Designing a nanobody against a bacterial plasmid stabilization system protein

The target, a bacterial plasmid stabilization system protein: MKIEYHPAIEDELRQIIKYYKESSAGLGTEFLNEFERQVLKIADNPRRWVAVKGTIRRSLMRRFPYVIYFRLVNDETLRVTVVKHQRRHPKKGVNRR

The starting nanobody, numbered sequentially rather than by an antibody scheme: EVQLVESGGGLVQPGGSLRLSCAASGFSLSSILTIGWVRRAPGKGEELVARIRPLLDDTSYADSVKGRFTISADISKNTAYLQMNSLRVEDTAVYYCAKLFAVGGDDDWYIDYWGQGTLVTVSS

Predicted starting complex, target first:
Amino acid sequence: MKIEYHPAIEDELRQIIKYYKESSAGLGTEFLNEFERQVLKIADNPRRWVAVKGTIRRSLMRRFPYVIYFRLVNDETLRVTVVKHQRRHPKKGVNRR
Amino acid sequence: EVQLVESGGGLVQPGGSLRLSCAASGFSLSSILTIGWVRRAPGKGEELVARIRPLLDDTSYADSVKGRFTISADISKNTAYLQMNSLRVEDTAVYYCAKLFAVGGDDDWYIDYWGQGTLVTVSS
């Protein structure tokens, strides 16, 4: 499964990592590691998560209150479109292709 | 097509230096990505010798190369590098550039993509 990231994901991750680095020296690294583990878990069986709007699916991270939105571009390609706090504006980034 | 293309290998004497390059094509290197250098010597398994995580300003090295090798990335040139100094006969291997994912602690990485490899031979 090929994994693609919407261009917005870099800035989203950078902001989240900055937030956690300011809270504790090791939390930024822990967040990115957990994000990557979740993306690999999604890529292993992406249809395990039901679609929540059109083709968009979402997966909740285990250790952090963040949600990963993604879609299957095709049977070979997964695109991660949004990473955001589960309590942020519910429509932010949901129309990203 | 997504590719990683290594270059800069060759024959060098012990104590010498080489700089390996890893050019990405079909995608842009970004700060999100974890890039590493993995080597295979004949009859040996794979060893992750260095990796860089630009989003974290973080690098890590195998004990066998620590202090001698330096990994870097130039996102504007879509290229990662491995500077290898004080080379030893034991460093003889095919060196691969790889896109990595964390699956556990610092030593637990999933290799997503490999390059074709570049041969480094350290011999008198």
């Amino acid at each position: 499964m090929k994994i693609e990231y919407h261009p917005a994901i870099e800035d989203e991750l950078r902001q989240i990592i900055k937030y956690y680095k300011e809270s504790s020296a090791g939390l930024g690294t822990e967040f990115l590691n957990e994000f990557e583990r979740q993306v690999l878990k999604i890529a292993d069986n992406p249809r395990r998560w039901v679609a929540v709007k059109g083709t968009i699916r979402r997966s909740l991270m285990r250790r952090f209150p963040y949600v990963i939105y993604f879609r299957l571009v095709n049977d070979e390609t997964l695109r991660v479109t949004v990473v955001k706090h589960q309590r942020r504006h519910p429509k932010k980034g949901v129309n990203r292709r | 097509e997504v590719q990683l293309v290594e270059s800069g290998g060759g024959l060098v004497q012990p104590g010498g230096s080489l700089r390996l390059s890893c050019a990405a094509s079909g995608f842009s290197l970004s700060s999100i990505l974890t890039i590493g250098w993995v080597r295979r010597a004949p009859g040996k398994g794979e060893e992750l010798v260095a990796r860089i995580r630009p989003l974290l300003d973080d690098t890590s090295y195998a004990d066998s190369v620590k202090g001698r090798f330096t990994i870097s990335a130039d996102i504007s040139k879509n290229t990662a590098y491995l500077q290898m100094n004080s080379l030893r006969v034991e460093d003889t291997a095919v060196y691969y550039c790889a896109k990595l994912f964390a699956v556990g602690g610092d030593d637990d990485w999933y290799i997503d993509y490999w390059g074709q490899g570049t041969l480094v031979t350290v011999s008198s």

Every structure and change in binding below comes from computation, not measurement.

Problem: The first step mutates the binder's arginine 53 to glutamate in CDR2 and alanine 102 to leucine in CDR3. Arg53 lies against target Leu32, hydrogen-bonds to Asn33 and forms a salt bridge with Glu36. Ala102 touches Asn33 and makes a backbone hydrogen bond with Glu36. What is the expected affinity change?

Solution: A large decrease, with no reliable bound structure. Glutamate probably turns attraction to target Glu36 into repulsion, though the bulkier leucine may share the blame. The starting design remains the incumbent, the best so far.

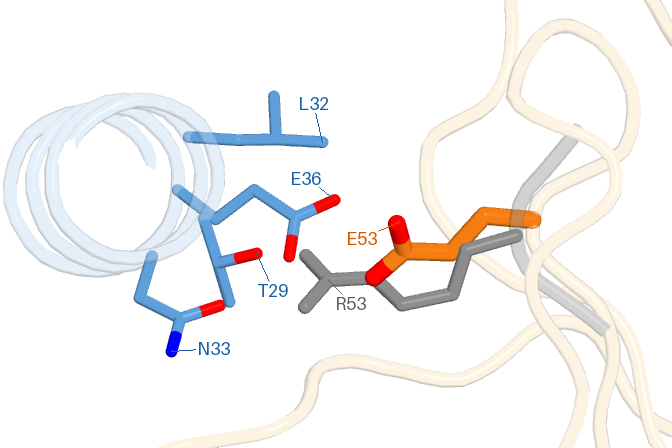
Arginine 53 to glutamate, overlaid on the earlier pose near target Leu32, Asn33 and Glu36, with the old side chain gray, the new one orange and target residues blue. These views use one predicted model apiece and draw its polar contacts as dashes; the text counts only contacts that most of the models share.

Problem: In CDR1, binder Ile32 nestles among target Tyr5, Ile9, Glu10 and Leu13. Suppose someone mutates isoleucine 32 to threonine. Would that be a predicted upgrade for binding?

Solution: No, a downgrade, and the binder's placement becomes uncertain. A smaller, polar side chain likely covers this mostly hydrophobic patch poorly.

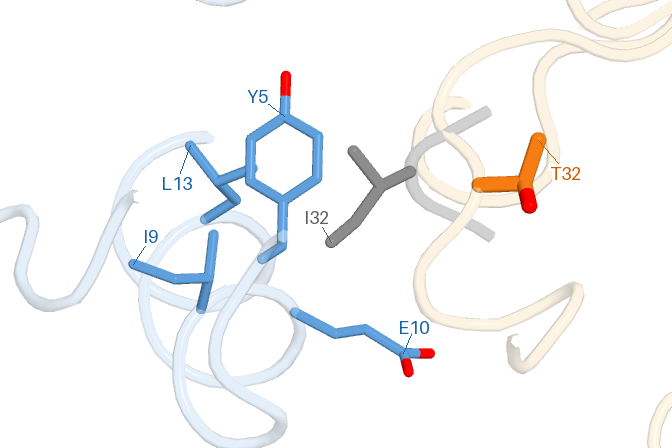
Isoleucine 32 to threonine, with target Tyr5, Ile9, Glu10 and Leu13.

Problem: You are deciding whether to order a CDR2 variant, arginine 53 to serine with leucine 55 to phenylalanine. Arg53 engages target Leu32, Asn33 and Glu36, while Leu55 rests on target Leu13, Arg14, Ile17 and Leu32. Is it predicted to bind better or worse than the incumbent?

Solution: Worse; predicted binding drops, and no dependable pose emerges. Serine cannot keep the salt bridge and phenylalanine may crowd its site, but their effects cannot be separated.

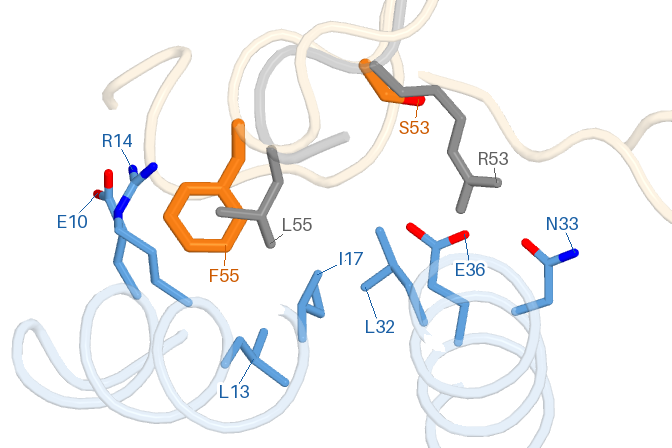
Arginine 53 to serine and leucine 55 to phenylalanine, overlaid on the earlier pose near target Leu13, Ile17, Leu32 and Glu36.

Problem: Binder Val103, in CDR3, only grazes target Arg37 and Leu40. What is the expected affinity change for valine 103 to glutamate?

Solution: A decrease. Pairing with target Arg37 looks plausible, but the model offers no trustworthy complex. Perhaps a charge is costly beside the target's nonpolar Leu40.

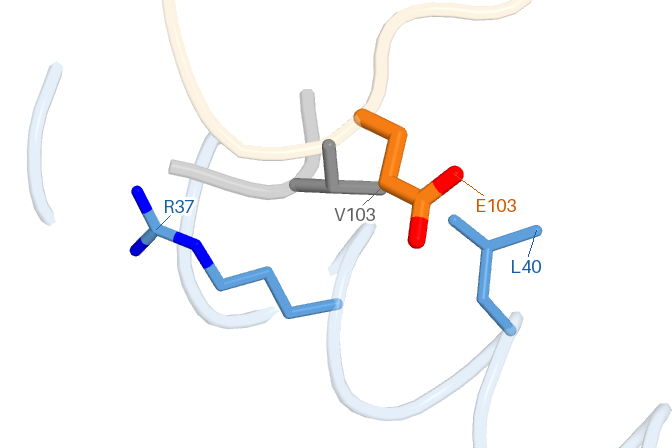
Valine 103 to glutamate, with target Arg37 and Leu40.

Problem: Binder Pro54, in CDR2, has no consistent contact with the target. Suppose we mutate proline 54 to arginine. Is that an upgrade in modelled binding?

Solution: No, more of a wash. Arg54 forms a salt bridge with target Glu10 but approaches the positive Arg14, so attraction and repulsion may cancel. CDR1 also trades contacts, with binder Leu33 gaining some while Ser31 and Ile32 lose some. Proline stays.

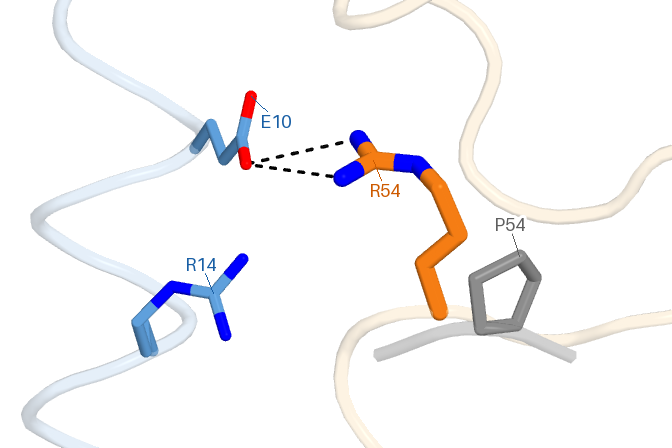
Proline 54 to arginine, with target Glu10 and Arg14.

Problem: This step combines the binder's isoleucine 32 to threonine with alanine 102 to aspartate. Ile32 covers the patch around target Tyr5 and Leu13, and Ala102 meets target Asn33 and Glu36. Before ordering it, should you expect better or worse binding?

Solution: Worse; computed binding drops, with no clear docking arrangement. The threonine is already unfavorable alone, so repulsion between the aspartate and target Glu36 is possible but unproven.

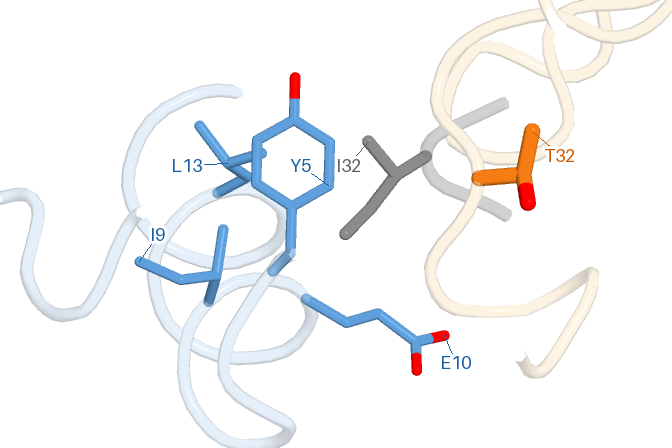
Isoleucine 32 to threonine, beside target Tyr5, Ile9, Glu10 and Leu13.

Problem: Binder Arg53 reaches target Leu32, Asn33 and Glu36. What affinity change is expected from arginine 53 to threonine alone?

Solution: A decrease, and the pose is too uncertain to read. This isolates position 53 and suggests what all its replacements lack: a long, positive side chain that reaches target Glu36.

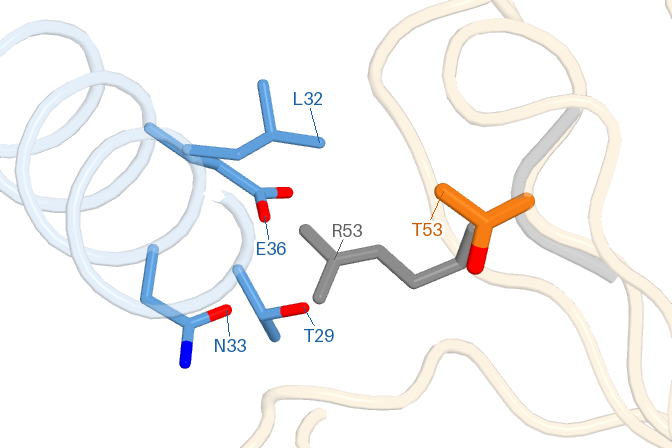
Arginine 53 to threonine, with target Thr29, Leu32, Asn33 and Glu36.

Problem: Binder Tyr113, in CDR3, makes no lasting target contact. Would mutating tyrosine 113 to arginine be a predicted upgrade?

Solution: No, about even, so tyrosine stays. Some CDR1 contacts rearrange, but Arg113 does not engage the target either, which probably explains the indifference.

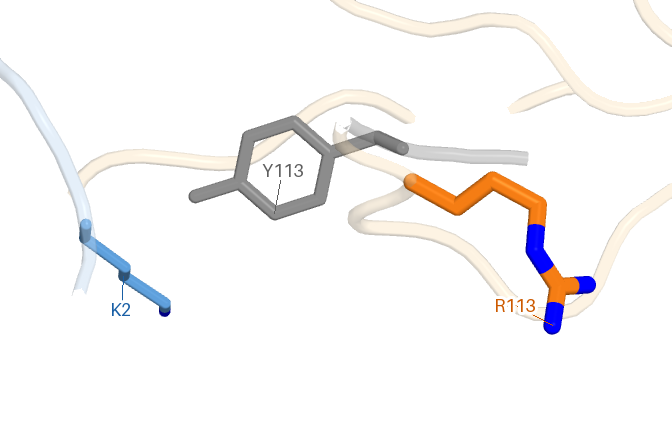
Tyrosine 113 to arginine, with target Lys2.

Problem: You could order serine 28 to threonine together with leucine 33 to tyrosine, both in the binder's CDR1. Neither old residue touches the target consistently. Is modelled binding better or worse than the incumbent's?

Solution: Better; modelled binding improves, and both mutations enter the incumbent. Tyr33 now leans on target Tyr5, while Thr28 still lacks a regular partner. Contact between the aromatic rings is the likelier cause, although neither mutation is tested alone.

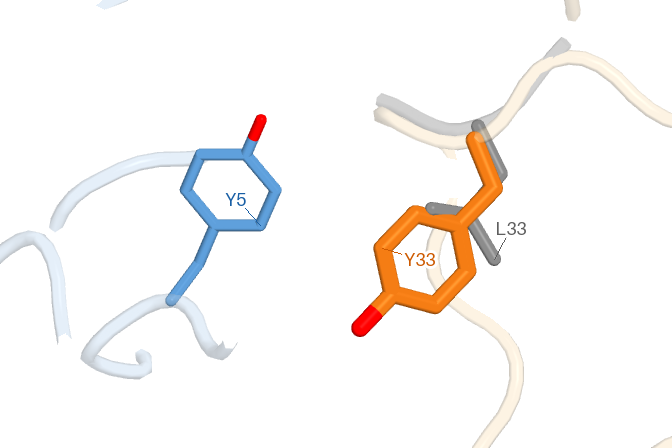
Leucine 33 to tyrosine, with target Tyr5.

Problem: In CDR3, binder Ala102 touches target Asn33 and has a backbone hydrogen bond with Glu36, while binder Tyr110 rests on target Leu40. What is the expected affinity change for alanine 102 to valine plus tyrosine 110 to arginine?

Solution: An increase, and both are carried forward. Val102 keeps the backbone bond but no longer lies against target Asn33, and Arg110 takes over the contact with Leu40. These contacts do not explain the gain or show which mutation supplies it.

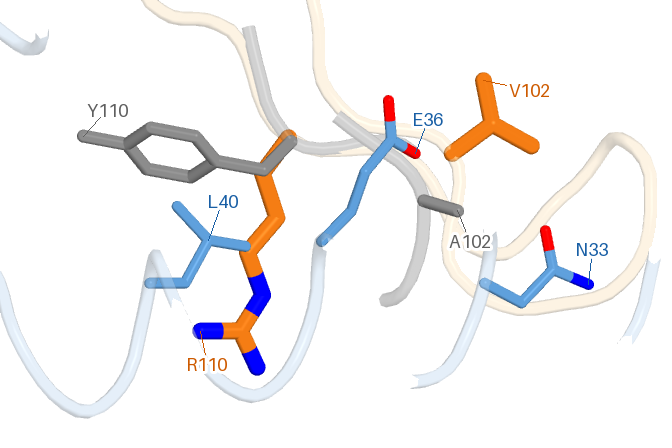
Alanine 102 to valine and tyrosine 110 to arginine, with target Asn33, Glu36 and Leu40.

Problem: Binder Val103 still just brushes target Arg37 and Leu40. Suppose someone mutates valine 103 to alanine. Would predicted binding get an upgrade?

Solution: No, a large downgrade. Ala103 touches target Arg37 and binder Tyr33 gains a hydrogen bond to target Glu10. However, binder Ser31 loses its bonds to target Glu10 and Arg14, and binder Leu55 leaves target Leu13. Valine may help seat the whole binder despite its light contact.

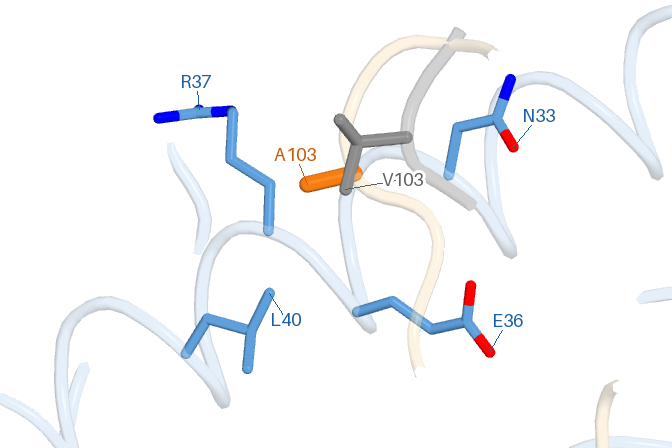
Valine 103 to alanine, with target Asn33, Glu36, Arg37 and Leu40.

Problem: Binder Arg110 lies against target Leu40. If you order arginine 110 to threonine, should you expect better or worse binding than the incumbent's?

Solution: Worse; predicted binding drops. Thr110 has no stable hold on the target. Tyrosine and arginine both reach Leu40, so length may matter more than charge here.

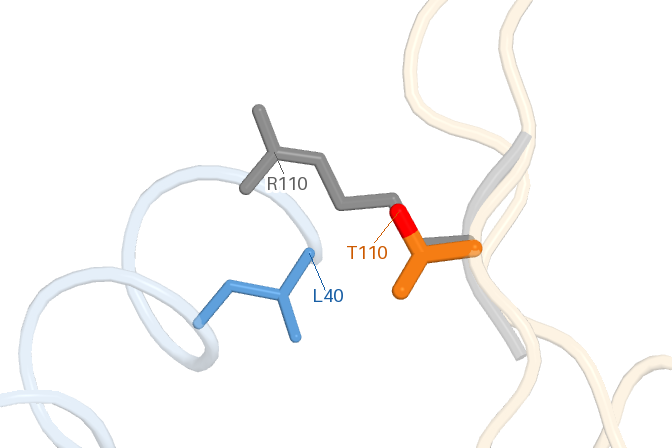
Arginine 110 to threonine, with target Leu40.

Problem: Binder Ser30, in CDR1, hydrogen-bonds to target Glu10. What is the expected affinity change for serine 30 to arginine?

Solution: An increase, making this the new incumbent. Arg30 forms a salt bridge with target Glu10, lies along Tyr5 and Glu10, and hydrogen-bonds to the backbone of Tyr5 and His6. Binder Val103 also gains contact with target Glu36. Arginine's reach and branched, positive tip likely let it satisfy an acid and backbone oxygens together.

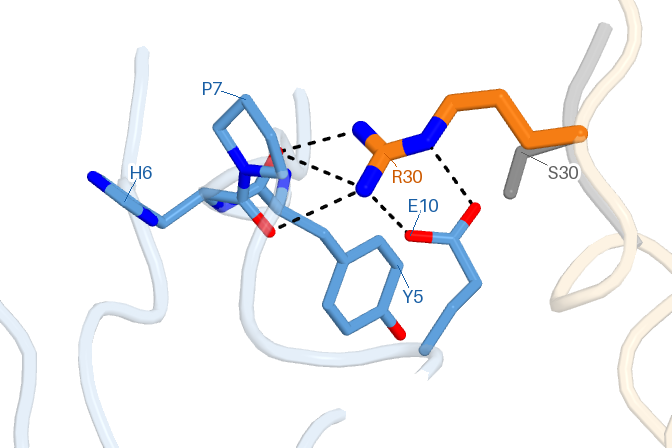
Serine 30 to arginine, with target Tyr5, His6, Pro7 and Glu10.

Problem: Binder Ile32 now sits against target Tyr5, Glu10 and Leu13, and binder Val102 holds the backbone bond with target Glu36. Suppose we mutate isoleucine 32 to arginine and valine 102 to glutamate. Is that a computed upgrade?

Solution: No, a steep downgrade, without a credible bound pose. Arginine may force a charge into a hydrophobic patch, and glutamate may repel target Glu36. Either or both could be responsible.

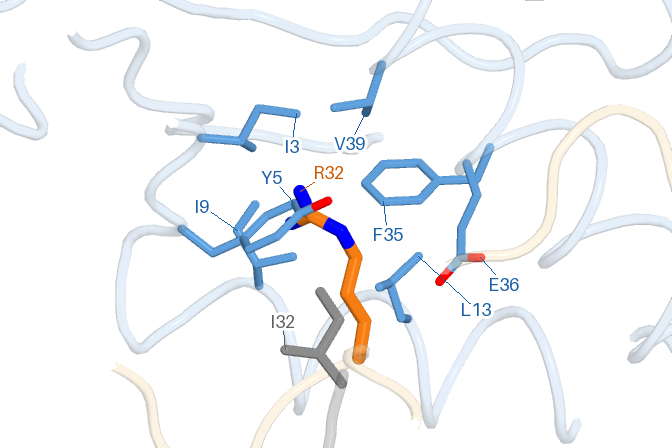
Isoleucine 32 to arginine, overlaid on the earlier pose near target Tyr5, Ile9, Leu13 and Phe35.

Problem: Another candidate to order mutates the binder's serine 31 to histidine, in CDR1, and valine 102 to serine. Ser31 hydrogen-bonds to target Arg14, and Val102 has its backbone bond with target Glu36. Is predicted binding better or worse?

Solution: Worse. His31 hydrogen-bonds to target Glu10, Ser102 keeps the backbone bond and touches target Asn33, and binder Asp106 bonds to Asn33. Yet binder Arg30 loses its packing against target Tyr5 and Glu10 and its bond to His6. Histidine may compete with Arg30 for space, though the serine could also contribute.

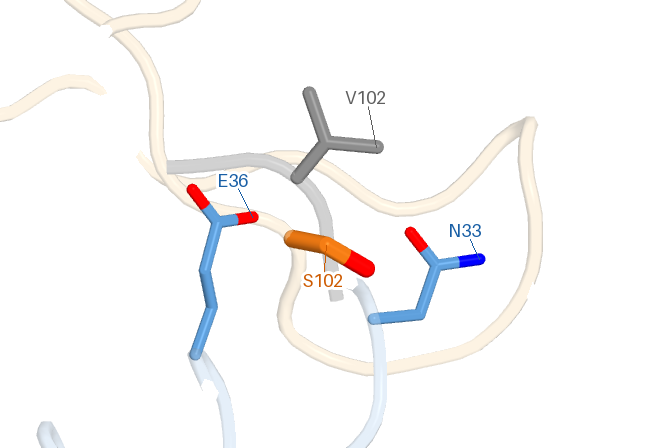
Valine 102 to serine, with target Asn33 and Glu36.

Problem: This step mutates only the binder's valine 102 to leucine, at the site of the backbone bond with target Glu36. What is the expected affinity change?

Solution: A large decrease. Leu102 merely skims Glu36, without that bond. Binder Gly104 loses its backbone bond with target Asn33, and binder Arg30 its salt bridge with target Glu10. The longer side chain probably pushes CDR3 off the helix and shifts the binder.

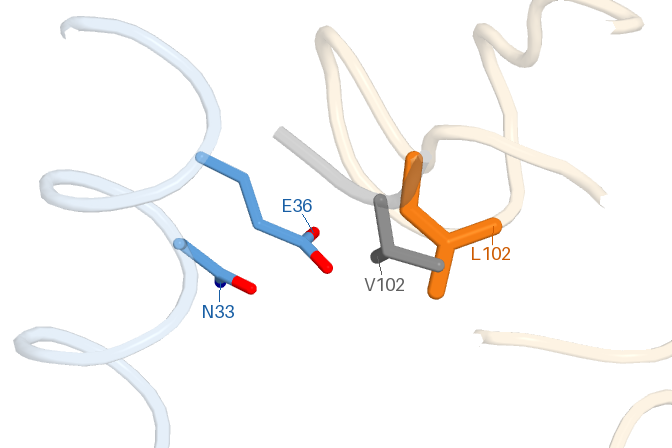
Valine 102 to leucine, with target Asn33 and Glu36.

Problem: Suppose someone mutates the binder's serine 31 to aspartate and tyrosine 33 to leucine. Ser31 bonds to target Arg14, and Tyr33 leans on target Tyr5. Would that upgrade modelled binding?

Solution: No, it is a large downgrade. Leu33 contacts target Tyr5, Leu13, Phe35 and Glu36, but Asp31 only grazes Tyr5 and does not pair with Arg14. Binder Arg30 loses its grip on target Tyr5 and His6. The two mutations together seem to rearrange CDR1 at Arg30's expense.

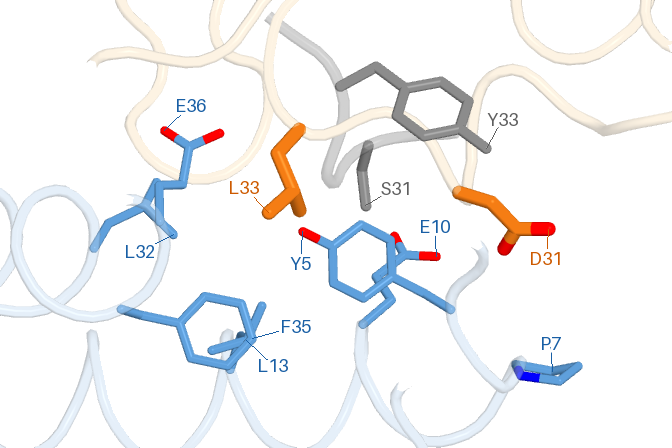
Serine 31 to aspartate and tyrosine 33 to leucine, with target Tyr5, Glu10, Leu13, Phe35 and Glu36.

Problem: You are weighing an order for leucine 55 to isoleucine with valine 103 to tryptophan. Binder Leu55 touches target Leu13, Arg14, Ile17 and Leu32. Binder Val103 now touches target Glu36 and Arg37, with a backbone bond to the latter. Should you expect better or worse binding than the incumbent's?

Solution: Worse; computed binding drops. Ile55 misses target Leu32, and Trp103 keeps target Arg37 but trades Glu36 for Leu40. Binder Arg30 loses its salt bridge with target Glu10. Either change in shape might unseat the binder.

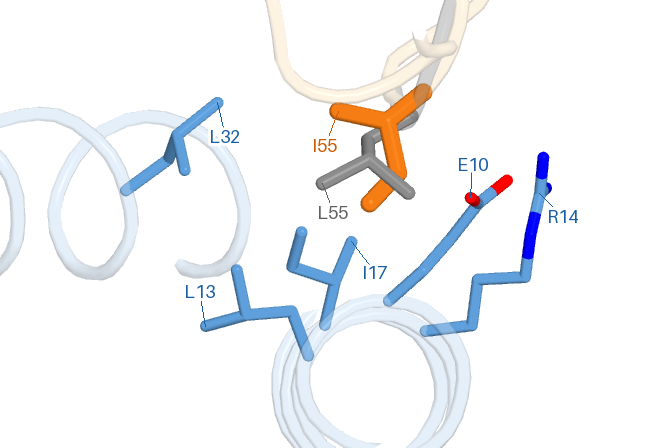
Leucine 55 to isoleucine, with target Leu13, Arg14, Ile17 and Leu32.

The best design carries serine 28 to threonine, serine 30 to arginine, leucine 33 to tyrosine, alanine 102 to valine and tyrosine 110 to arginine. It is predicted to bind far better than the start, with moderate confidence in its modelled interface.

Its sequence: EVQLVESGGGLVQPGGSLRLSCAASGFTLRSIYTIGWVRRAPGKGEELVARIRPLLDDTSYADSVKGRFTISADISKNTAYLQMNSLRVEDTAVYYCAKLFVVGGDDDWRIDYWGQGTLVTVSS

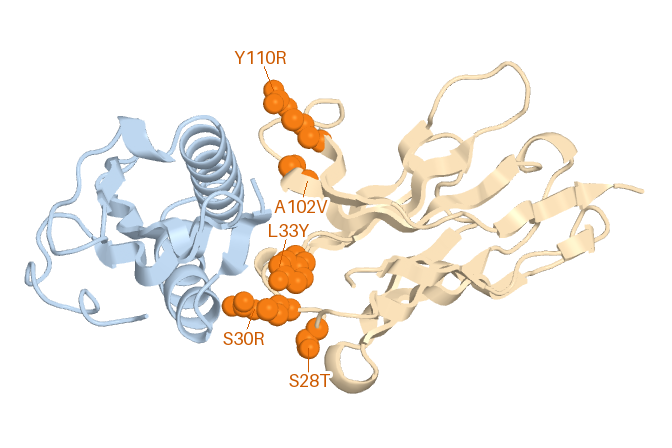
The whole final complex, target pale blue and binder pale orange, with side chains that differ from the start as orange spheres.

The predictions favor a binder that pairs the target's acids with arginines and covers the hydrophobic surface between them. Binder Arg30 serves target Glu10 and the nearby backbone, and binder Arg53 serves target Glu36. Nonpolar Ile32, Leu55 and Leu56 on the binder cover the region around target Leu13, Ile17 and Leu32. Aromatic Tyr33 meets target Tyr5, and binder Phe101, never varied, meets target Ile3 and Leu40. A small serine at binder position 31 bonds to target Arg14 and appears to leave Arg30 room.

In CDR3, the predictions favor compact valines at 102 and 103, which join Gly104 in backbone hydrogen bonds with the target helix. They also prefer a long side chain at 110, though its contact with target Leu40 is not a steady feature of the final model. They argue against shortening binder Arg53, making position 32 polar, putting leucine at 102, and shrinking Val103. Every variant that adds an acidic residue is predicted to bind worse, as is every variant that gains contacts elsewhere while loosening the hold of Arg30.